# Designing a nanobody against a bacterial DUF3291 domain-containing protein

The target, a bacterial DUF3291 domain-containing protein: MPVVSVTRLRLRSAWFLPAFLFHAIRSQLQSKRAAGNISTQVLNDANLAFWTLTVWRDKDAMRAYMISGAHKTAMPKLMAWCDEAAMADWTQDHPAPPSWADAHKRLIAEGRRSKVRQPSRRQLDFVIPPPRA

The starting nanobody, numbered sequentially along its chain: QVQLVEYGGGSVQAGGYLRLSCVASGSISSESPMGWYRQAPGKERELVASILSIGFTLYADSVKGRFTISRDNAKNTVYLQMNSLKPEDTAVYYCAASPDFDPDKIYWGQGTQVTVSS

Predicted structure:
């Protein structure tokens, strides 16, 4: 069963954007090369927010990507640089990626917050603005 | 510790150009940014441009297409080429650097005045 993963990250300062983009590009390349990856899409949203949407053949493929390589190396930095971080994953019966609007709805309904160093008020209240794509 | 010294500020007519430089003493990670902030009278300090030693850049929307940031890694120096200057670019320009990934530590230069007259 294909698995979809959506992640939204917001940087607490534009100062770290070049460093964030360096790691984001490496993580995106890692996911596209990873065994079992079906698709990888990213969205540069307003207000220093960034979305990643990946589709995987199964949950094991997604997990192997998340716990290794550039993605694993970036995570501690992302938790320090971001004031908002949330993710959701779910299974579906087809490999097609959902729309960003549908991914946002899933994130609101089923998502969980990552532990960021200095959370914003929206992070504390689990308020996730819709993507502007 | 990192110390930053700015050069190249001054007064210029609108439509003119200036080139700022900032020399850093101390170690800066290749993945950590250097760049420029500015502060106009009565306004908050705002990011103008930043760059990694590996060449990734960021520009504020208000300066895109007019300003260019570049970096000479051998000299540990960052440059800001400011073209098509406008009176609203008048500010004190501060060099900034984060020598590691600590988001709570940004080192600042003393600032250099840029004045653009009509």
């Amino acid at each position: 069963m294909p698995v979809v993963s959506v992640t939204r990250l917001r940087l607490r300062s534009a100062w770290f954007l070049p460093a964030f983009l360096f790691h984001a590009i490496r993580s995106q390349l890692q996911s596209k090369r990873a065994a079992g990856n079906i698709s990888t899409q990213v969205l540069n949203d307003a207000n220093l927010a960034f979305w990643t949407l990946t589709v995987w053949r199964d949950k094991d493929a997604m997990r192997a990507y998340m716990i290794s390589g550039a993605h694993k190396t970036a995570m501690p930095k992302l938790m320090a640089w971001c004031d908002e971080a949330a993710m959701a994953d779910w299974t579906q019966d087809h490999p097609a990626p959902p729309s960003w609007a549908d991914a946002h709805k899933r994130l609101i309904a089923e998502g969980r917050r990552s532990k960021v160093r200095q959370p914003s008020r929206r992070q504390l209240d689990f308020v996730i603005p819709p993507p502007r794509a | 510790q990192v110390q930053l010294v700015e050069y190249g500020g001054g007064s210029v007519q609108a439509g003119g150009y200036l080139r700022l430089s900032c020399v850093a003493s101390g170690s800066i990670s290749s993945e950590s940014p250097m760049g420029w902030y500015r502060q106009a009278p009565g306004k908050e300090r705002e990011l103008v441009a930043s760059i990694l030693s590996i060449g990734f850049t960021l520009y504020a929307d208000s300066v895109k297409g007019r300003f260019t940031i570049s970096r000479d890694n051998a000299k540990n120096t960052v440059y800001l080429q400011m073209n098509s200057l406008k009176p609203e670019d008048t500010a004190v320009y501060y060099c900034a650097a984060s020598p590691d990934f600590d988001p709570d530590k940004i080192y600042w230069g003393q600032g250099t005045q840029v004045t653009v007259s009509s």

All structures and binding effects here are model predictions, and experiments might show something different.

Mutant 1. Should the nanobody substitutions Pro33→Val and Gly35→Met in CDR1, with Leu58→Ile in CDR2, be avoided? Result: Yes, predicted binding drops. Neither this mutant nor the starting design can be placed reliably on the target, so contacts cannot explain the difference. The starting design remains the running best.

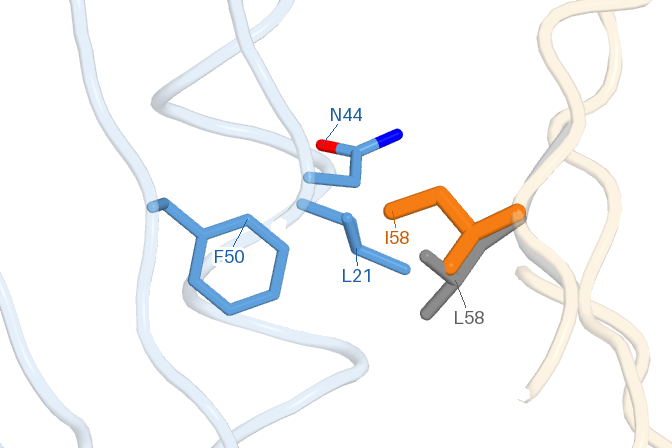
Overlay of Leu58→Ile with target Leu21, Asn44 and Phe50, showing the old side chain in gray, the new one in orange and target residues in blue. Each close-up shows one of several predicted models, with close polar atoms joined by dashes; the text counts only contacts that most of the models share.

Mutant 2. Is it harmful or helpful to combine Ser50→Val and Ile54→Pro in CDR2 with Pro103→Leu in CDR3? Result: Very helpful, the predictions say. A credible binding pose emerges, with Val50 against the target's helical Trp15 and Pro18. Leu103 grazes target Arg117, and Pro54 makes no consistent contact. No single substitution can take the credit, and all three enter the running best.

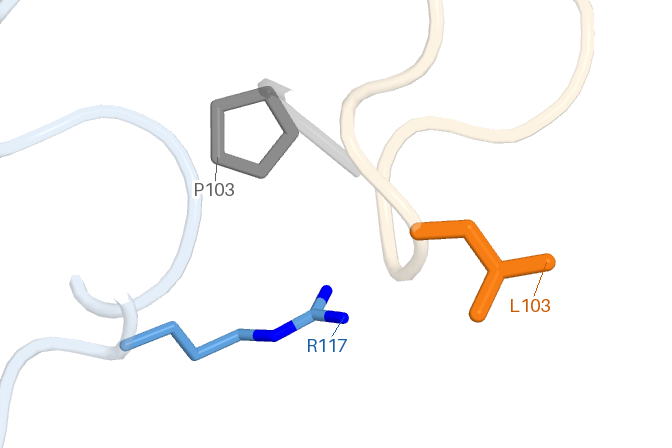
Overlay of Pro103→Leu with target Arg117.

Mutant 3. Can you say whether Gly35→Ser in CDR1, with Val50→Leu and Phe56→Leu in CDR2, raises binding? Result: It doesn't; predicted binding falls sharply. In the running best, Gly35 and Val50 lie by target Trp15, while Phe56 covers target Leu21, Phe22 and Ile25. The mutant has no dependable pose. Larger side chains may crowd the tryptophan, or leucine may cover the hydrophobic patch less well than a ring does.

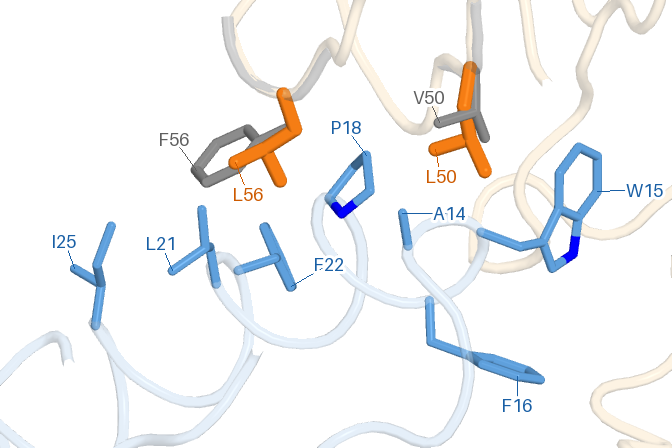
Overlay of Val50→Leu and Phe56→Leu with target Trp15, Pro18, Leu21, Phe22 and Ile25.

Mutant 4. Does Leu52→Ala in CDR2, with Phe101→Leu and Asp104→Pro in CDR3, weaken or strengthen binding? Result: Neither; modelled binding is about steady. Ala52 keeps target Pro18 and Ala19 but loses Phe22, and residue 101 lets go of target Ala19 and Trp81. Pro104 gives up aspartate's salt bridge to target Arg12 and hydrogen bond to Gln118, but keeps a backbone hydrogen bond to Arg12 and meets Ala80 and Arg117. New contacts from the binder's Glu31, Pro33 and Phe56 may offset the losses. The running best is unchanged.

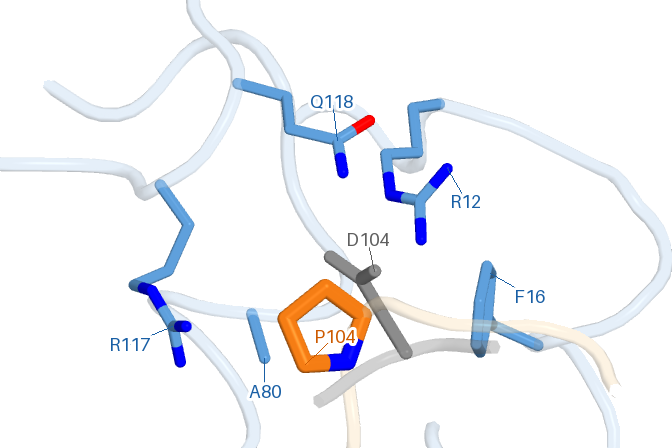
Asp104→Pro with target Arg12, Ala80, Arg117 and Gln118.

Mutant 5. Should Val50→Pro in CDR2, paired with Ser98→Phe in CDR3, be avoided? Result: Yes, computed binding drops steeply. Val50 rests on target Trp15 and Ser98 hydrogen-bonds to it, whereas the mutant cannot be placed with confidence. Phenylalanine replaces a hydroxyl with a bulky ring, and proline may distort the backbone, so either could be responsible.

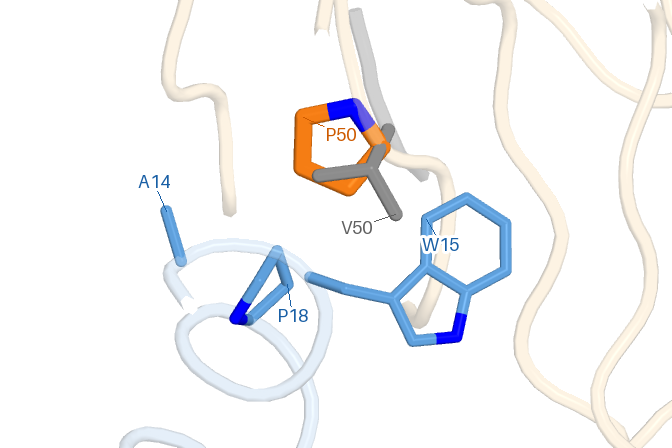
Overlay of Val50→Pro with target Ala14, Trp15 and Pro18.

Mutant 6. Is Leu58→Tyr in CDR2 harmful or helpful on its own? Result: Neither, according to the prediction. Tyrosine lies against target Ala14, Leu17 and Pro18 just as leucine does, and the binder's Phe56 gains contact with that proline. The site seems to have room for a ring, but the running best keeps leucine.

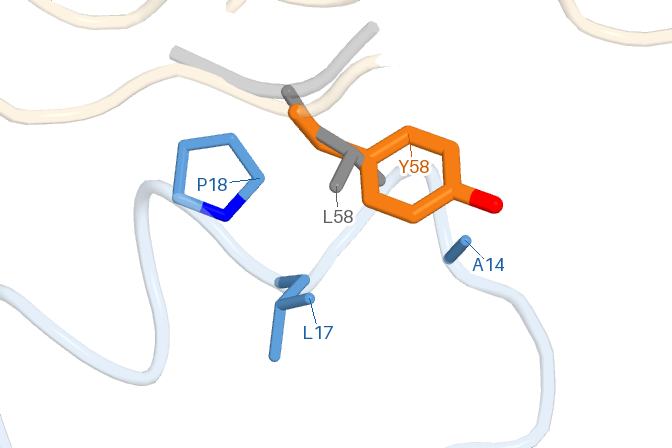
Leu58→Tyr with target Ala14, Leu17 and Pro18.

Mutant 7. Would you say that Leu52→Phe and Thr57→Ser in CDR2, with Ile106→Thr in CDR3, raise binding? Result: They don't; expected binding is much lower. Beforehand, Leu52 fits against target Pro18, Ala19 and Phe22, Thr57 brushes target Pro18, and Ile106 leans on target Trp15. Afterwards, no reliable pose remains. Perhaps phenylalanine is too bulky, or threonine too small and polar to replace isoleucine.

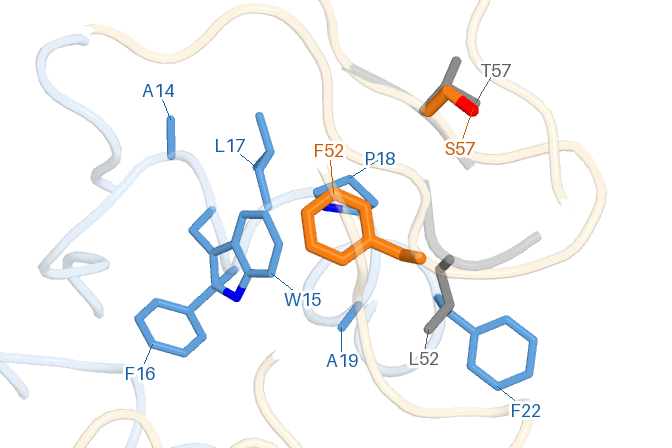
Overlay of Leu52→Phe and Thr57→Ser with target Pro18, Ala19 and Phe22.

Mutant 8. Do Phe56→Leu and Leu58→Ile, both in CDR2, weaken or strengthen binding? Result: They weaken predicted binding greatly. The nanobody adopts a different pose. Residue 56 leaves target Leu21, Phe22 and Ile25 for Gln28, Leu29 and Lys32, while residue 58 leaves target Ala14, Leu17 and Pro18 for Ile25. Both side chains remain hydrophobic, which suggests that shape matters too.

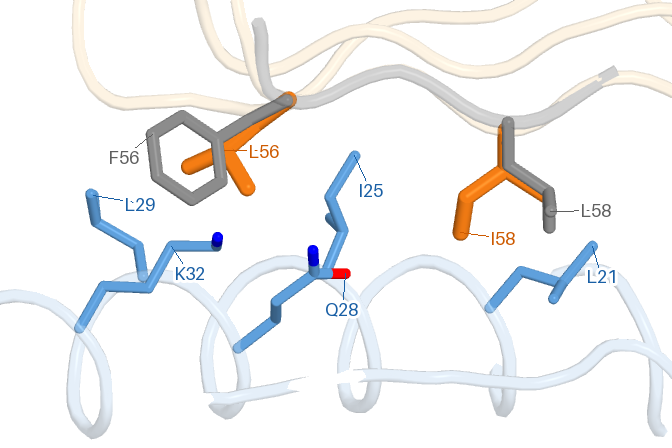
Overlay of Phe56→Leu and Leu58→Ile with target Ile25, Gln28, Leu29 and Lys32.

Mutant 9. Should Asp104→Thr in CDR3 be avoided? Result: Yes, modelled binding drops a long way. Aspartate's bonds to target Arg12 and Gln118 give way to a contact with target Lys77. The pose shifts, and the binder's Leu58 loses target Leu17. Lost charge is probably not the whole explanation, since mutant 4 tolerates proline here. Threonine's branched side chain may favor another loop shape.

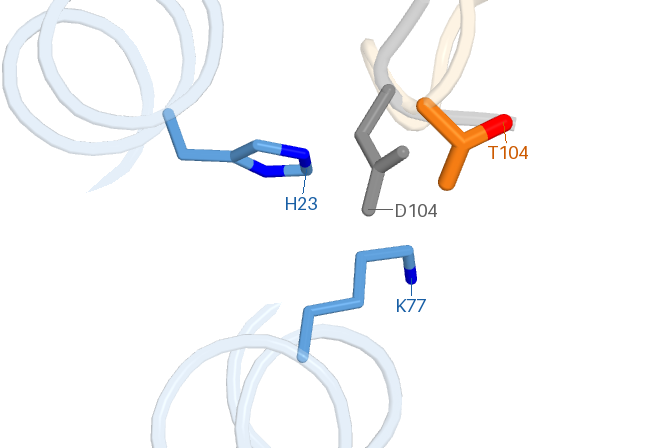
Overlay of Asp104→Thr with target His23 and Lys77.

Mutant 10. Is the combination of Glu31→Ser in CDR1, Leu52→Asn in CDR2 and Ala97→Ser in CDR3 harmful or helpful? Result: Very harmful to computed binding. The pose becomes uncertain. Glu31 and Ala97 only skim target Lys77 and Trp15, respectively, while Leu52 sits on target Pro18, Ala19 and Phe22. A polar amide on that nonpolar surface is a plausible cause, though it is not tested alone.

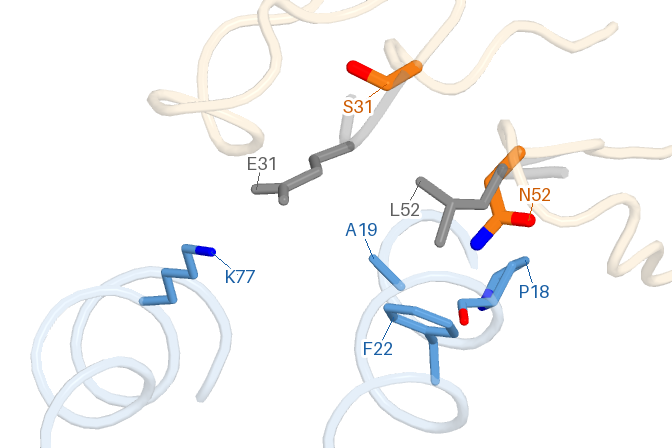
Leu52→Asn and Glu31→Ser with target Pro18, Ala19, Phe22 and Lys77.

Mutant 11. Can you say whether Asp102→Asn and Leu103→Phe in CDR3 raise binding? Result: They don't; they are predicted to lower it severely. Residue 102 loses its backbone hydrogen bond to target Arg117, and residue 103 trades a light touch on that arginine for contact with target Trp81. The binder's Asp104 also loses its salt bridge to target Arg12 and hydrogen bond to Gln118. The new aromatic contact apparently cannot make up for the disturbance along the loop.

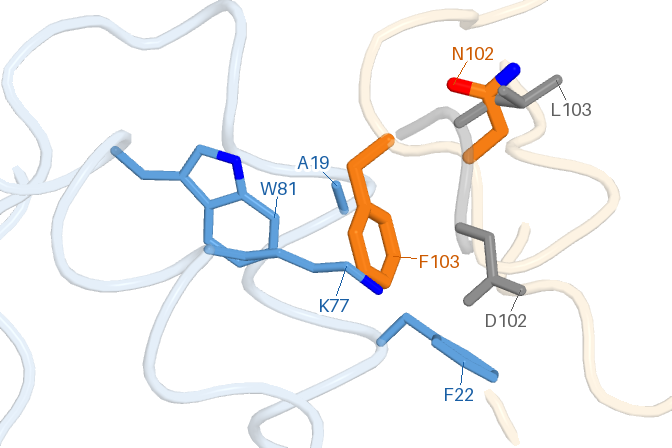
Overlay of Leu103→Phe and Asp102→Asn with target Ala19, Phe22, Lys77 and Trp81.

Mutant 12. Does Pro33→Ile in CDR1 weaken or strengthen binding? Result: It strengthens predicted binding. Proline reaches only target Trp15, whereas isoleucine also reaches Phe16, Ala19 and Trp81, probably filling a hydrophobic space more completely. The binder's Leu103 gains target Lys77, and Asp104 settles against target Arg117. The improvement comes even though Asp104 loses its Arg12 salt bridge and Gln118 hydrogen bond. Ile33 joins the running best.

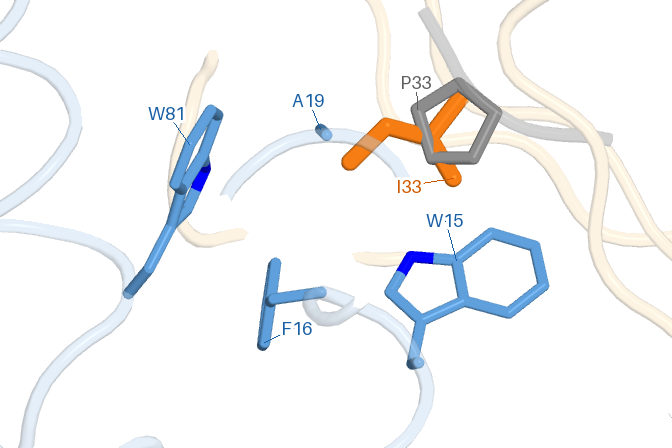
Pro33→Ile with target Trp15, Phe16, Ala19 and Trp81.

Mutant 13. Should Leu103→Ile in CDR3 be avoided? Result: Yes, expected binding drops. Leucine lies against target Lys77 and has a backbone hydrogen bond to Trp81, while isoleucine contacts target Ala80 instead. The two are the same size, so branching closer to the backbone may be what fits this site less well.

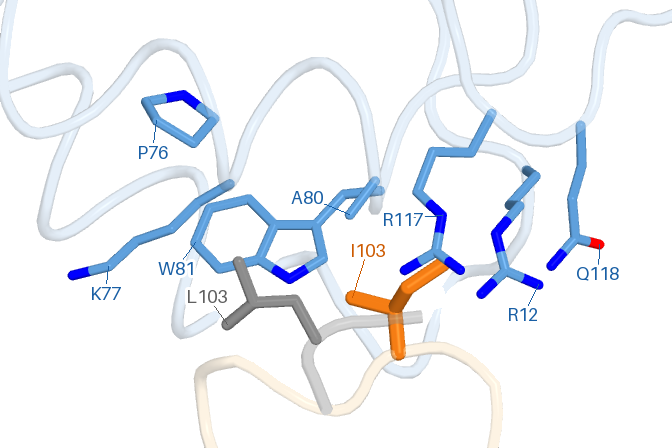
Leu103→Ile with target Lys77, Ala80 and Trp81.

Mutant 14. Is Val50→Ser together with Leu58→Tyr, both in CDR2, harmful or helpful? Result: Helpful, going by the prediction. Serine, the original residue at 50, keeps valine's contacts with target Trp15 and Pro18 and adds a hydrogen bond to the Trp15 backbone. Tyr58 retains target Ala14, Leu17 and Pro18, and the binder's Leu103 gains target Ala80. Tyrosine alone is neutral in mutant 6, which points toward serine's hydrogen bond, although that comparison lacks Ile33. Both substitutions are carried forward.

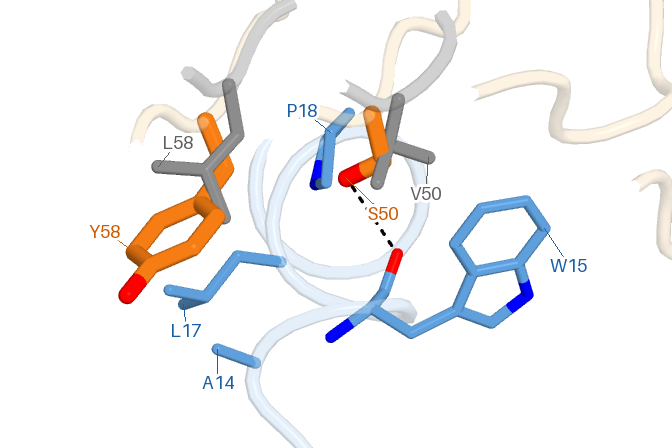
Leu58→Tyr and Val50→Ser with target Ala14, Trp15, Leu17 and Pro18.

Mutant 15. Would you say that Phe56→Lys in CDR2, with Ser98→Val and Ile106→Leu in CDR3, raises binding? Result: It doesn't; modelled binding is far lower. No trustworthy pose survives. Lysine brings a charge where Phe56 covers target Pro18, Leu21, Phe22 and Ile25. Valine lacks the hydroxyl of Ser98, a hydrogen-bond partner of target Trp15, and leucine reshapes residue 106 beside the same tryptophan. Any of these could contribute.

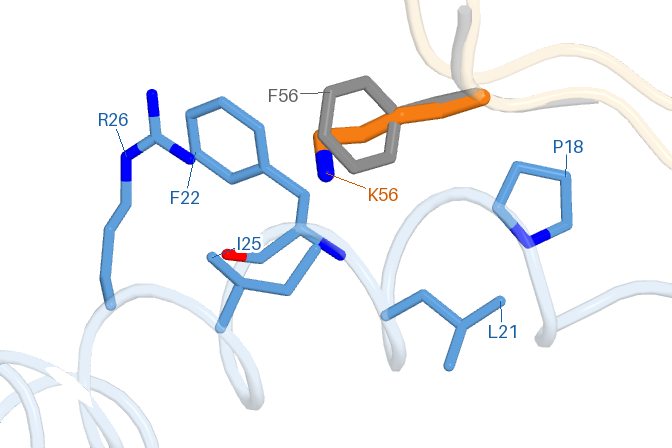
Overlay of Phe56→Lys with target Pro18, Leu21, Phe22 and Ile25.

Mutant 16. Does Phe56→Gln in CDR2 weaken or strengthen binding? Result: It weakens computed binding. Glutamine keeps target Phe22 but loses Pro18, Leu21 and Ile25. This single substitution supports the idea that the nonpolar helix face prefers a broad hydrophobic ring to a flexible polar side chain.

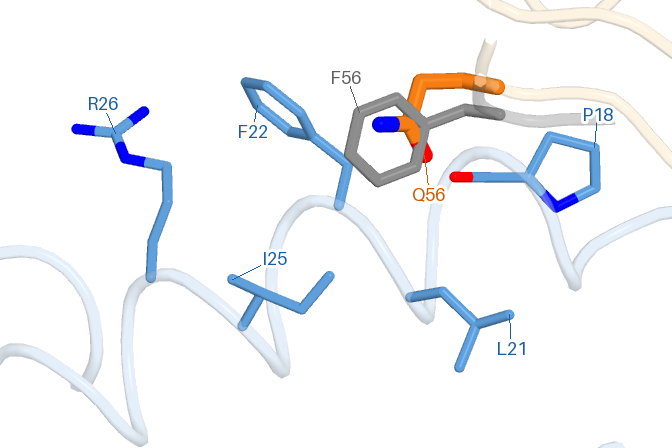
Phe56→Gln with target Pro18, Leu21, Phe22 and Ile25.

The overall best is mutant 14, which has a confidently modelled interface and is predicted to bind far better than the starting design. It carries Pro33→Ile, Ile54→Pro, Leu58→Tyr and Pro103→Leu, with position 50 back at serine.

Its sequence: QVQLVEYGGGSVQAGGYLRLSCVASGSISSESIMGWYRQAPGKERELVASILSPGFTYYADSVKGRFTISRDNAKNTVYLQMNSLKPEDTAVYYCAASPDFDLDKIYWGQGTQVTVSS

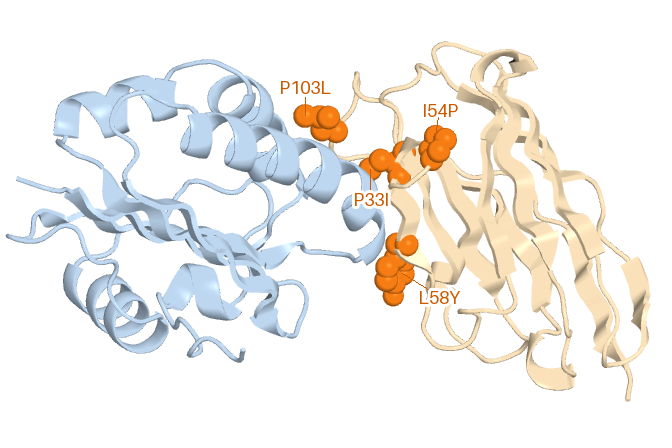
The whole final complex, with the target in pale blue, the nanobody in pale orange and side chains that differ from the start as orange spheres.

What, then, does this target want from a binder? The predictions favor a close hydrophobic fit along its helix from Ala14 to Ile25, especially around Trp15. The binder surrounds that tryptophan with Ile33, Ala96, Ile106 and the framework residues Tyr37 and Leu47, while small serines at 50 and 98 supply hydrogen bonds. Along the same helix, the favored binder residues are leucine at 52, phenylalanine at 56, and tyrosine or leucine at 58. In CDR3, they are leucine at 103, against target Lys77 and Ala80, and aspartate at 104, which forms a salt bridge with target Arg117 in the final design.

The predictions disfavor glutamine at 56, isoleucine at 103 and threonine at 104, each tested alone. Less certainly, because the substitutions come in groups, they also argue against added bulk at 35, 50 and 98 near target Trp15, an aromatic or polar residue at 52, and leucine or lysine in place of the ring at 56.